# Mutational analysis of an antibody Fv designed against TusB

The target is TusB, a sulfurtransferase complex subunit from Acinetobacter.

Target sequence: MSTLFLIQSDFAATPHILNKLQSLYMQDDFIILMGEAVQFITDAFLQTLNKIYLLETDCDTLMNLDIKNIEIIQYQDFAKLCIQHTRCISLK

The site combines helical residues, including Gln39, Gln47 and Glu56, with a loop from Asp60 to Asn69 that mixes charged, polar and hydrophobic side chains.

Starting Fv: VH: QVQLVQSGAEVKKPGASVKVSCKASGYIYSNLVMNWVRQAPGQGLEWMGWIRLKSGRTNYAQKVQGRVTMTADTSTSTAYMDLRSLRSDDTAVYYCARLPFRAINDGGESISVWGQGTTVTVSS VL: DIVMTQTPLSLSVTPGQPASISCKSSQSLVLGYSINLLYWYLQKPGQPPQLLIYEASNRASGVPDRFSGSGSGTDFTLKISRVEAEDVGIYYCMQAFGKSVTFGQGTKVEIK

Modelled complex:
């Protein structure tokens, strides 16, 4: 069973929240970066992961970055991920 | 190698429309965003907008908002820019461009690819 | 929109002499910790723009080491240590941080 992590922290909190995520993350857990947290996509821990999900509406400020371990999703896919996981943790 | 090939030159009258195509080859990334940039004679570069090819999501420059439609056909890897209600000051070279990207895990190289340009002349 | 201001707009340089172009943005271009989404292009006569510098300070592949970029946040500089005849053209800075892309006005570099 994998955990779905929703990273919803603001800009100032996100470095601390990513440290917390690293301590909680287990192999094959799912991560969605949301809102201002997407600005930290280049974080060293995040770049060790096979895949990170981002909402398309959060990525307009990232349009010129092609980061190989991201998958950009729409709200319907976000809803599917939330439904598919019985353990979902929001980090703010 | 990544290449962008644009449709040929167009001559149009004021009030008409023009649709420029841009076919991409050699792309391997699903998150491709295509930008459109124009340059009037003797002028600087003016960004017109972008389209994310996979989803069709667009963002247009305010100056052309309402007159421009950008579309994509993912089966042919072709982007289109349709500019309506042409005026003489729309005379320009129109470029499609992949603006720089960086794959953070491969040493930080950035790739910038521009089409050859499409000259659109709007005259009475 | 993020406004990009280049100075000077025109530059006449004796061959072999240095050149310096300033680019200022109306907002910080820093992504996350330290990545500046600022890019320098050269447009040679009759050609599409070509990338010189990405992310403020990194030379693109095949760009001679006489080109260097520096700066962070809102203030950026492109330097050419020794201008050659092939460096003639219009130089643009470009920001890629905002939801829209903006270019500076361009700096025309000519040989005296």
């Amino acid at each position: 069973m994998s955990t779905l992590f929703l990273i919803q922290s603001d800009f100032a909190a996100t470095p601390h929240i990513l440290n917390k995520l690293q301590s909680l993350y287990m192999q094959d857990d799912f991560i969605i970066l949301m809102g201002e947290a997407v600005q930290f996509i280049t974080d060293a821990f995040l770049q060790t992961l096979n895949k990170i999900y981002l909402l398309e509406t959060d990525c307009d400020t990232l349009m010129n970055l092609d980061i190989k371990n991201i998958e950009i999703i729409q709200y319907q896919d976000f809803a599917k991920l939330c439904i598919q996981h019985t353990r979902c943790i929001s980090l703010k | 190698q990544v290449q962008l090939v644009q449709s040929g030159a167009e001559v149009k009258k004021p009030g008409a429309s023009v649709k420029v195509s841009c076919k991409a080859s050699g792309y391997i990334y699903s998150n491709l965003v295509m930008n459109w940039v124009r340059q009037a004679p003797g002028q600087g570069l003016e960004w017109m907008g972008w389209i994310r090819l996979k989803s069709g999501r667009t963002n247009y420059a305010q100056k052309v908002q309402g007159r421009v439609t950008m579309t994509a056909d993912t089966s042919t890897s072709t982007a289109y820019m349709d500019l309506r209600s042409l005026r003489s000051d729309d005379t320009a070279v129109y470029y499609c461009a992949r603006l720089p990207f960086r794959a953070i895990n491969d040493g930080g190289e950035s790739i910038s690819v521009w089409g050859q340009g499409t000259t659109v002349t709007v005259s009475s | 929109d993020i406004v990009m201001t280049q100075t000077p707009l025109s530059l006449s340089v004796t061959p072999g002499q240095p050149a310096s172009i300033s680019c200022k943005s109306s907002q910080s271009l820093v992504l996350g910790y330290s990545i500046n989404l600022l890019y320098w292009y050269l447009q040679k006569p009759g050609q599409p723009p070509q990338l010189l510098i990405y992310e403020a300070s990194n030379r693109a592949s095949g760009v001679p080491d006489r080109f260097s970029g520096s700066g962070s946040g809102t203030d950026f500089t492109l330097k050419i240590s020794r201008v050659e005849a092939e460096d003639v053209g219009i130089y643009y800075c470009m920001q890629a941080f905002g939801k829209s892309v903006t270019f500076g006005q361009g700096t025309k570099v000519e040989i005296k």

Binder residues carry the prefix H: (heavy chain) or L: (light chain), and unprefixed residues belong to TusB. Numbering is sequential along each chain. All structures and binding effects are computed rather than measured, and may be mistaken. Each mutant is made from, and compared with, the best design so far, called the template.

## 1. H:Ser55→Lys, H:Phe101→Arg, H:Asp106→Trp, L:Phe97→Tyr

This combination is computed to be strongly unfavorable. In the template, H:Ser55 hydrogen-bonds to Glu56, H:Phe101 rests against Asp66, H:Asp106 forms a salt bridge with Lys68, and L:Phe97 grazes Gln39 and Thr61. The mutant cannot be placed reliably, so disruption of these contacts is only a plausible explanation.

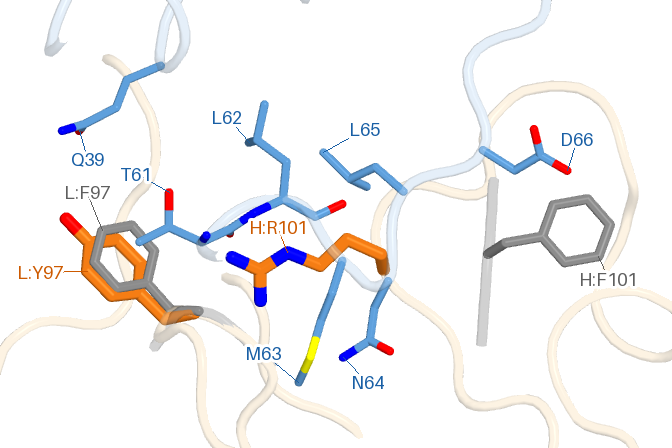
H:Phe101→Arg and L:Phe97→Tyr overlaid on the template pose near Gln39, Thr61 and Asp66, with old side chains gray, new ones orange and target residues blue. Each close-up shows one of several predicted models, with close polar atoms joined by dashes; the discussion ignores those that don't recur across predictions.

## 2. H:Arg57→Ile

The mutation is computed to be neutral and is not retained. Arginine lies against Glu56 and Thr57 and pairs with Asp60, whereas isoleucine meets hydrophobic Met63. The pose shifts, and new hydrogen bonds to Met63, Asp66 and Ile70 may offset the lost salt bridge.

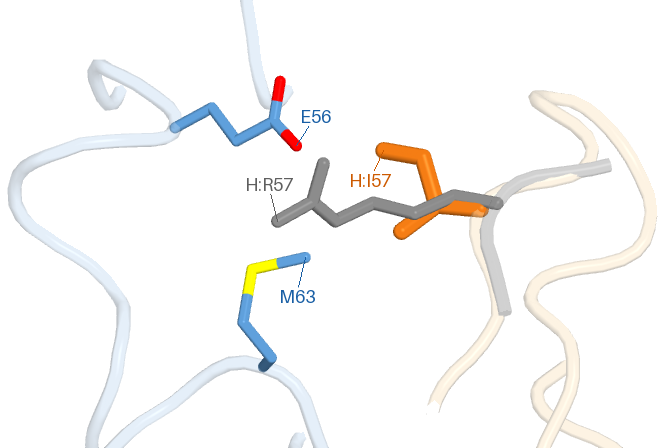
H:Arg57→Ile near Glu56 and Met63, with the template overlaid on the new pose.

## 3. H:Ala103→Asp

The modelled interface improves, and this mutant becomes the template. Alanine at this CDR-H3 position only brushes Asp66, while aspartate also reaches Lys68. Attraction to the lysine may help, although such light contacts do not establish a cause.

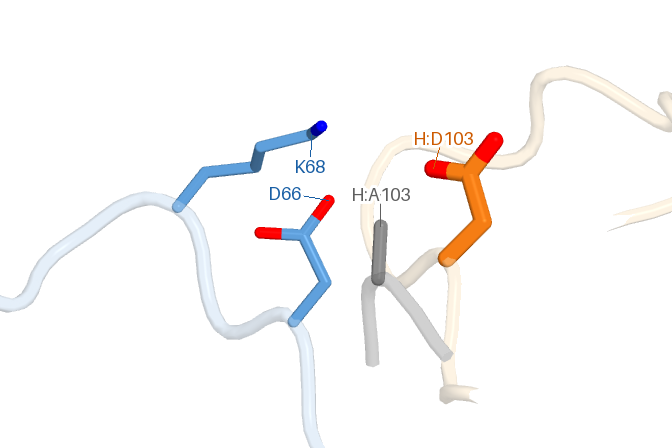
H:Ala103→Asp beside Asp66 and Lys68.

## 4. L:Ser34→Thr

The modelled interface is essentially unchanged, and the template stands. Neither side chain contacts TusB consistently from this CDR-L1 position.

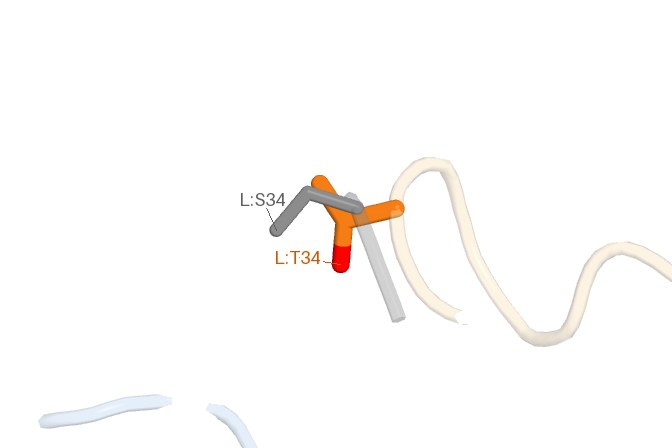
L:Ser34→Thr, with no target residue near enough to draw.

## 5. H:Arg52→Thr, H:Ile104→Glu, L:Leu31→Tyr, L:Ser100→Asp

Here the modelled interface deteriorates sharply. The template pairs H:Arg52 with Glu56, sets H:Ile104 against Gln47 and Ile67, and seats L:Leu31 on Gln39 and Leu62; L:Ser100 skims Met63. Removing a cation and adding two carboxylates may suit this acid-rich site poorly, but no reliable pose emerges to support that reading.

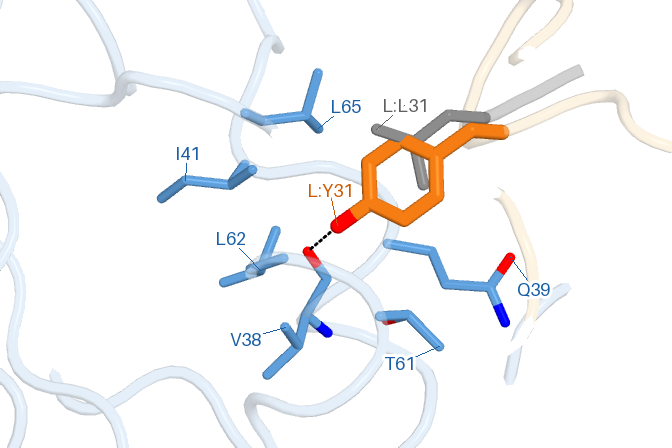
L:Leu31→Tyr near Gln39, Ile41 and Leu62.

## 6. H:Ile51→Lys, H:Pro100→Phe, H:Ile104→Lys, L:Ile35→Val

The set is computed to be favorable and is carried forward. Where proline only grazes Asn64, the larger H:Phe100 covers Asn64 and Leu65. H:Lys104 exchanges isoleucine's partners, Gln47 and Ile67, for Leu49 and Asn50, hydrogen-bonding to the latter. Position H:51 still lacks a stable target contact, and L:Val35 preserves the contact with Thr42. The pose shifts and H:Arg52 loses its salt bridge to Glu56. The new CDR-H3 contacts may outweigh this loss, but no mutation is isolated.

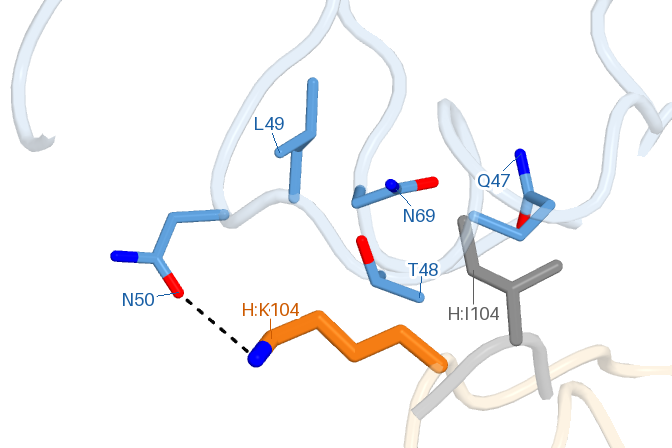
H:Ile104→Lys near Gln47, Leu49 and Asn50, with the previous template overlaid on the new pose.

## 7. H:Asn31→Ser, H:Val33→Ile, L:Lys99→His

Together these are computed to be neutral, and none is kept. Serine forfeits asparagine's hydrogen bonds to the Ile67 and Ile70 backbone, histidine loses lysine's salt bridge to Asp60, and isoleucine, like valine, meets Asp66. New contacts elsewhere, including a hydrogen bond from H:Trp50 to Asn64, may compensate.

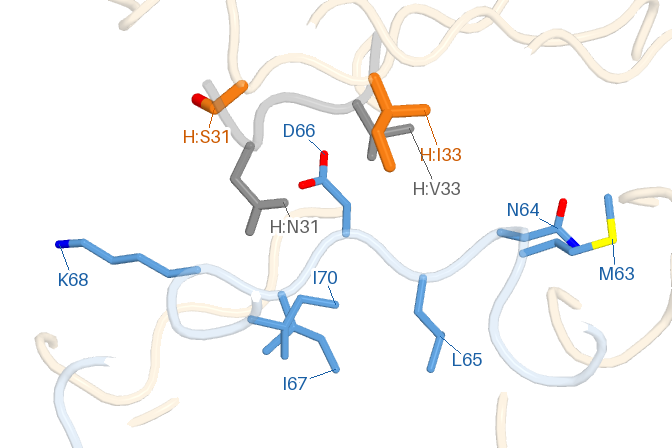
H:Val33→Ile and H:Asn31→Ser near Asp66, Ile67 and Ile70.

## 8. L:Ser34→Thr

On the updated template, this mutation leaves the modelled interface about level and is set aside. The position still has no persistent partner. Elsewhere, H:Asp103 settles against Lys68 while H:Phe100 releases Asn64.

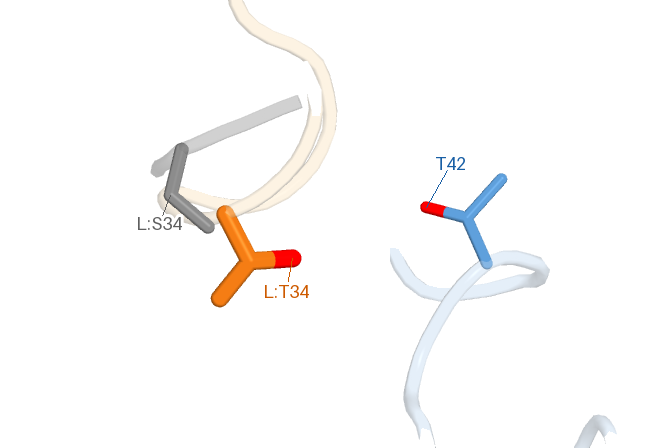
L:Ser34→Thr near Thr42.

## 9. H:Lys104→Asp, L:Leu31→Phe, L:Phe97→Leu

The modelled interface deteriorates. Aspartate lies against Gln47, giving up lysine's contacts with Leu49 and Asn50. L:Phe31 extends beyond Gln39 to Ile41, Thr42, Leu62 and Leu65, while position L:97 remains peripheral. Broader hydrophobic contact therefore does not ensure a gain, perhaps because the lost lysine interactions matter more.

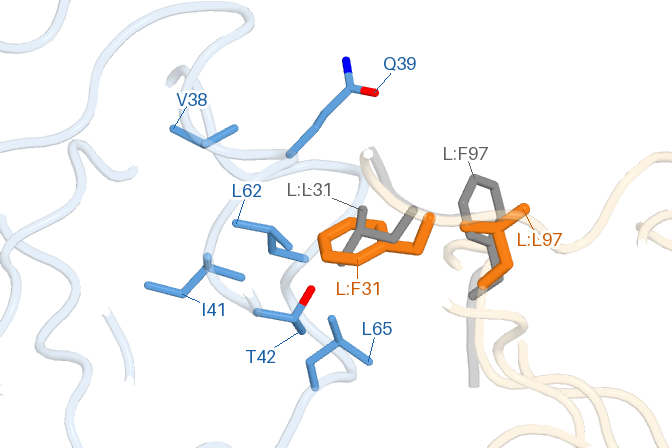
L:Leu31→Phe and L:Phe97→Leu near Gln39, Ile41, Leu62 and Leu65.

## 10. H:Lys54→Ser, H:Phe101→Asp, H:Lys104→Tyr, L:Phe97→Thr

This mutant is computed to be highly unfavorable. Serine removes a salt bridge to Glu71, and H:Asp101 puts a carboxylate beside Asp66 in place of a ring spanning Asp66 and Lys68. H:Tyr104 leaves Leu49 and Asn50 for Thr42, Gln47 and Ile67, while position L:97 still only brushes Thr61. Charge repulsion and lost polar bonds probably both contribute.

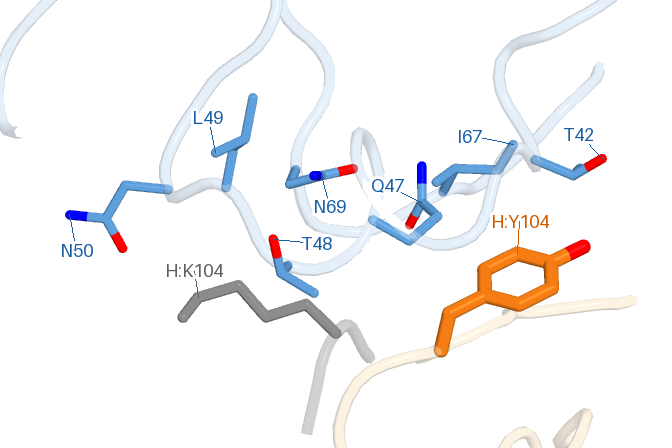
H:Lys104→Tyr among Thr42, Gln47, Asn50 and Ile67.

## 11. L:Val101→Phe

The substitution is computed to be unfavorable. Valine in CDR-L3 hardly reaches Asn64; phenylalanine presses against it, and H:Phe100 loses its own contact there. Bulk may crowd Asn64, although the contacts alone do not explain the result.

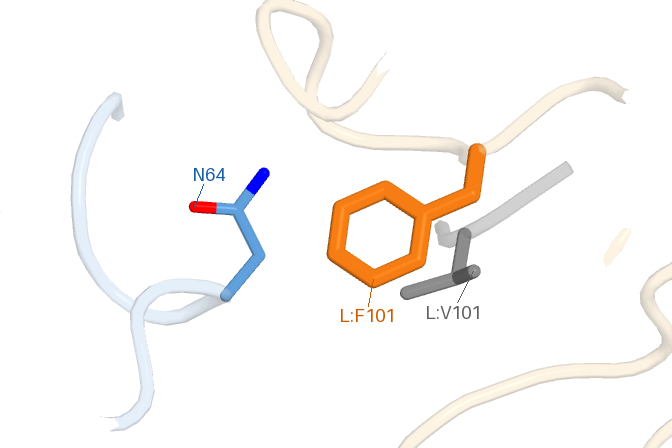
L:Val101→Phe beside Asn64.

## 12. H:Trp50→Ser

With this mutation the modelled interface improves, giving a new template. Tryptophan in CDR-H2 lies across Met63 and Asn64, whereas serine hydrogen-bonds to Asn64. That residue also exchanges a backbone partner, L:Ala96, for L:Lys99. A small polar neighbor appears to suit its amide better than a large ring. H:Phe100 again releases Asn64, so that loss alone is unlikely to explain mutant 11.

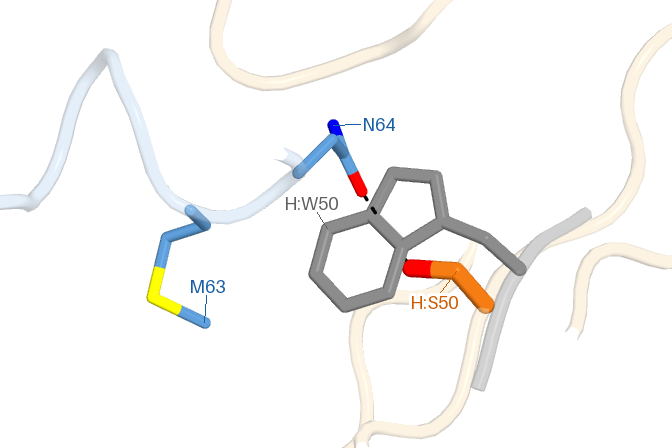
H:Trp50→Ser beside Met63 and Asn64.

## 13. L:Ser34→Thr

The computed effect is again neutral, and serine stays. Threonine now grazes Thr42, where serine has no lasting contact, but apparently too lightly to matter.

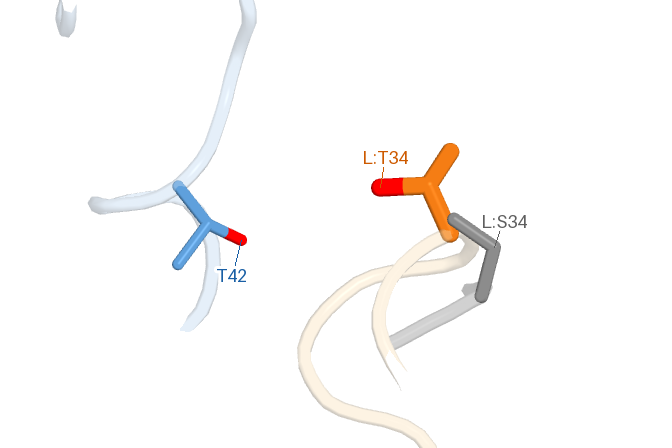
L:Ser34→Thr beside Thr42.

## 14. H:Asn31→Ser, H:Phe101→Tyr, L:Gly32→Leu, L:Phe97→Ser

The modelled interface deteriorates severely. Leucine reaches Gln39, Ile41, Thr42, Leu62 and Leu65 but loses glycine's main-chain hydrogen bond with Gln39. H:Ser31 loses the bond to the Ile70 backbone, L:Ser97 loses faint contacts with Thr61 and Leu62, and H:Tyr101 stays against Asp66 and Lys68. Since mutant 7 tolerates H:Ser31, a backbone geometry that needs glycine is a plausible, unproven explanation.

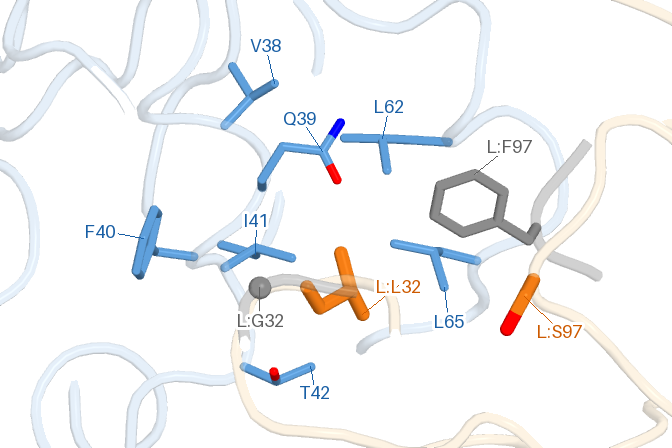
L:Gly32→Leu and L:Phe97→Ser near Gln39, Ile41, Leu62 and Leu65.

## 15. H:Asn35→Asp, H:Asp106→Pro, H:Ile111→Gly

These mutations are computed to be favorable and are retained. None of the replaced residues contacts TusB consistently, and afterward only H:Asp35 brushes Asn64. Elsewhere, H:Tyr29 gains a hydrogen bond to Asp66, H:Val33 moves from Asp66 to Met63, and H:Arg52 loses bonds to the Met63 and Leu65 backbone. Proline and glycine may reshape CDR-H3, but direct contacts do not account for the gain.

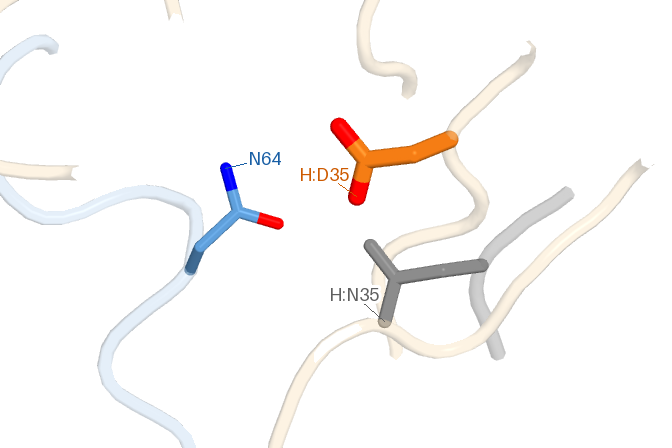
H:Asn35→Asp beside Asn64.

## The resulting design and the preferences of TusB

Mutant 15 is the best design overall, and its modelled interface is greatly improved over the starting one.

Final Fv: VH: QVQLVQSGAEVKKPGASVKVSCKASGYIYSNLVMDWVRQAPGQGLEWMGSKRLKSGRTNYAQKVQGRVTMTADTSTSTAYMDLRSLRSDDTAVYYCARLFFRDKNPGGESGSVWGQGTTVTVSS VL: DIVMTQTPLSLSVTPGQPASISCKSSQSLVLGYSVNLLYWYLQKPGQPPQLLIYEASNRASGVPDRFSGSGSGTDFTLKISRVEAEDVGIYYCMQAFGKSVTFGQGTKVEIK

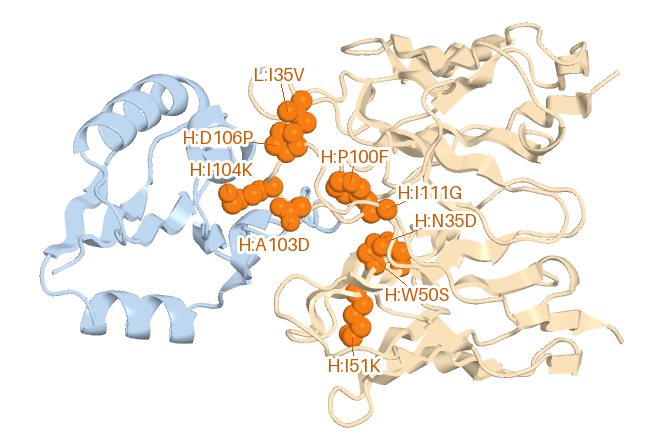
The final complex, with TusB pale blue, the Fv pale orange and side chains that differ from the start as orange spheres.

The predictions favor a binder that surrounds the Asp60–Asn69 loop and complements the site's acids. H:Arg52 pairs with Glu56, H:Arg57 and L:Lys99 with Asp60, and H:Arg98 with Asp66, although either Asp60 partner appears replaceable. Aromatic H:Tyr29 and H:Phe101 flank Asp66, H:Val33 meets Met63, and H:Arg102 bonds main chain to main chain with Asp66 and Lys68. In CDR-L1, L:Leu31 and L:Gly32 hold Gln39, L:Tyr33 covers Pro15 and Phe40, and L:Val35 meets Thr42.

Single mutations support a small hydrogen-bonding residue at H:50 and aspartate at H:103. Combined mutations suggest, less firmly, lysine at H:104, phenylalanine at H:100 and glycine at L:32. The predictions disfavor added bulk beside Asn64 at L:101 and, with the uncertainty of combined mutations, charge at H:101, acids at H:104 and larger side chains at L:31 or L:32. Every mutant replacing L:Phe97 also fares worse, so that ring is best retained despite its sparse contacts.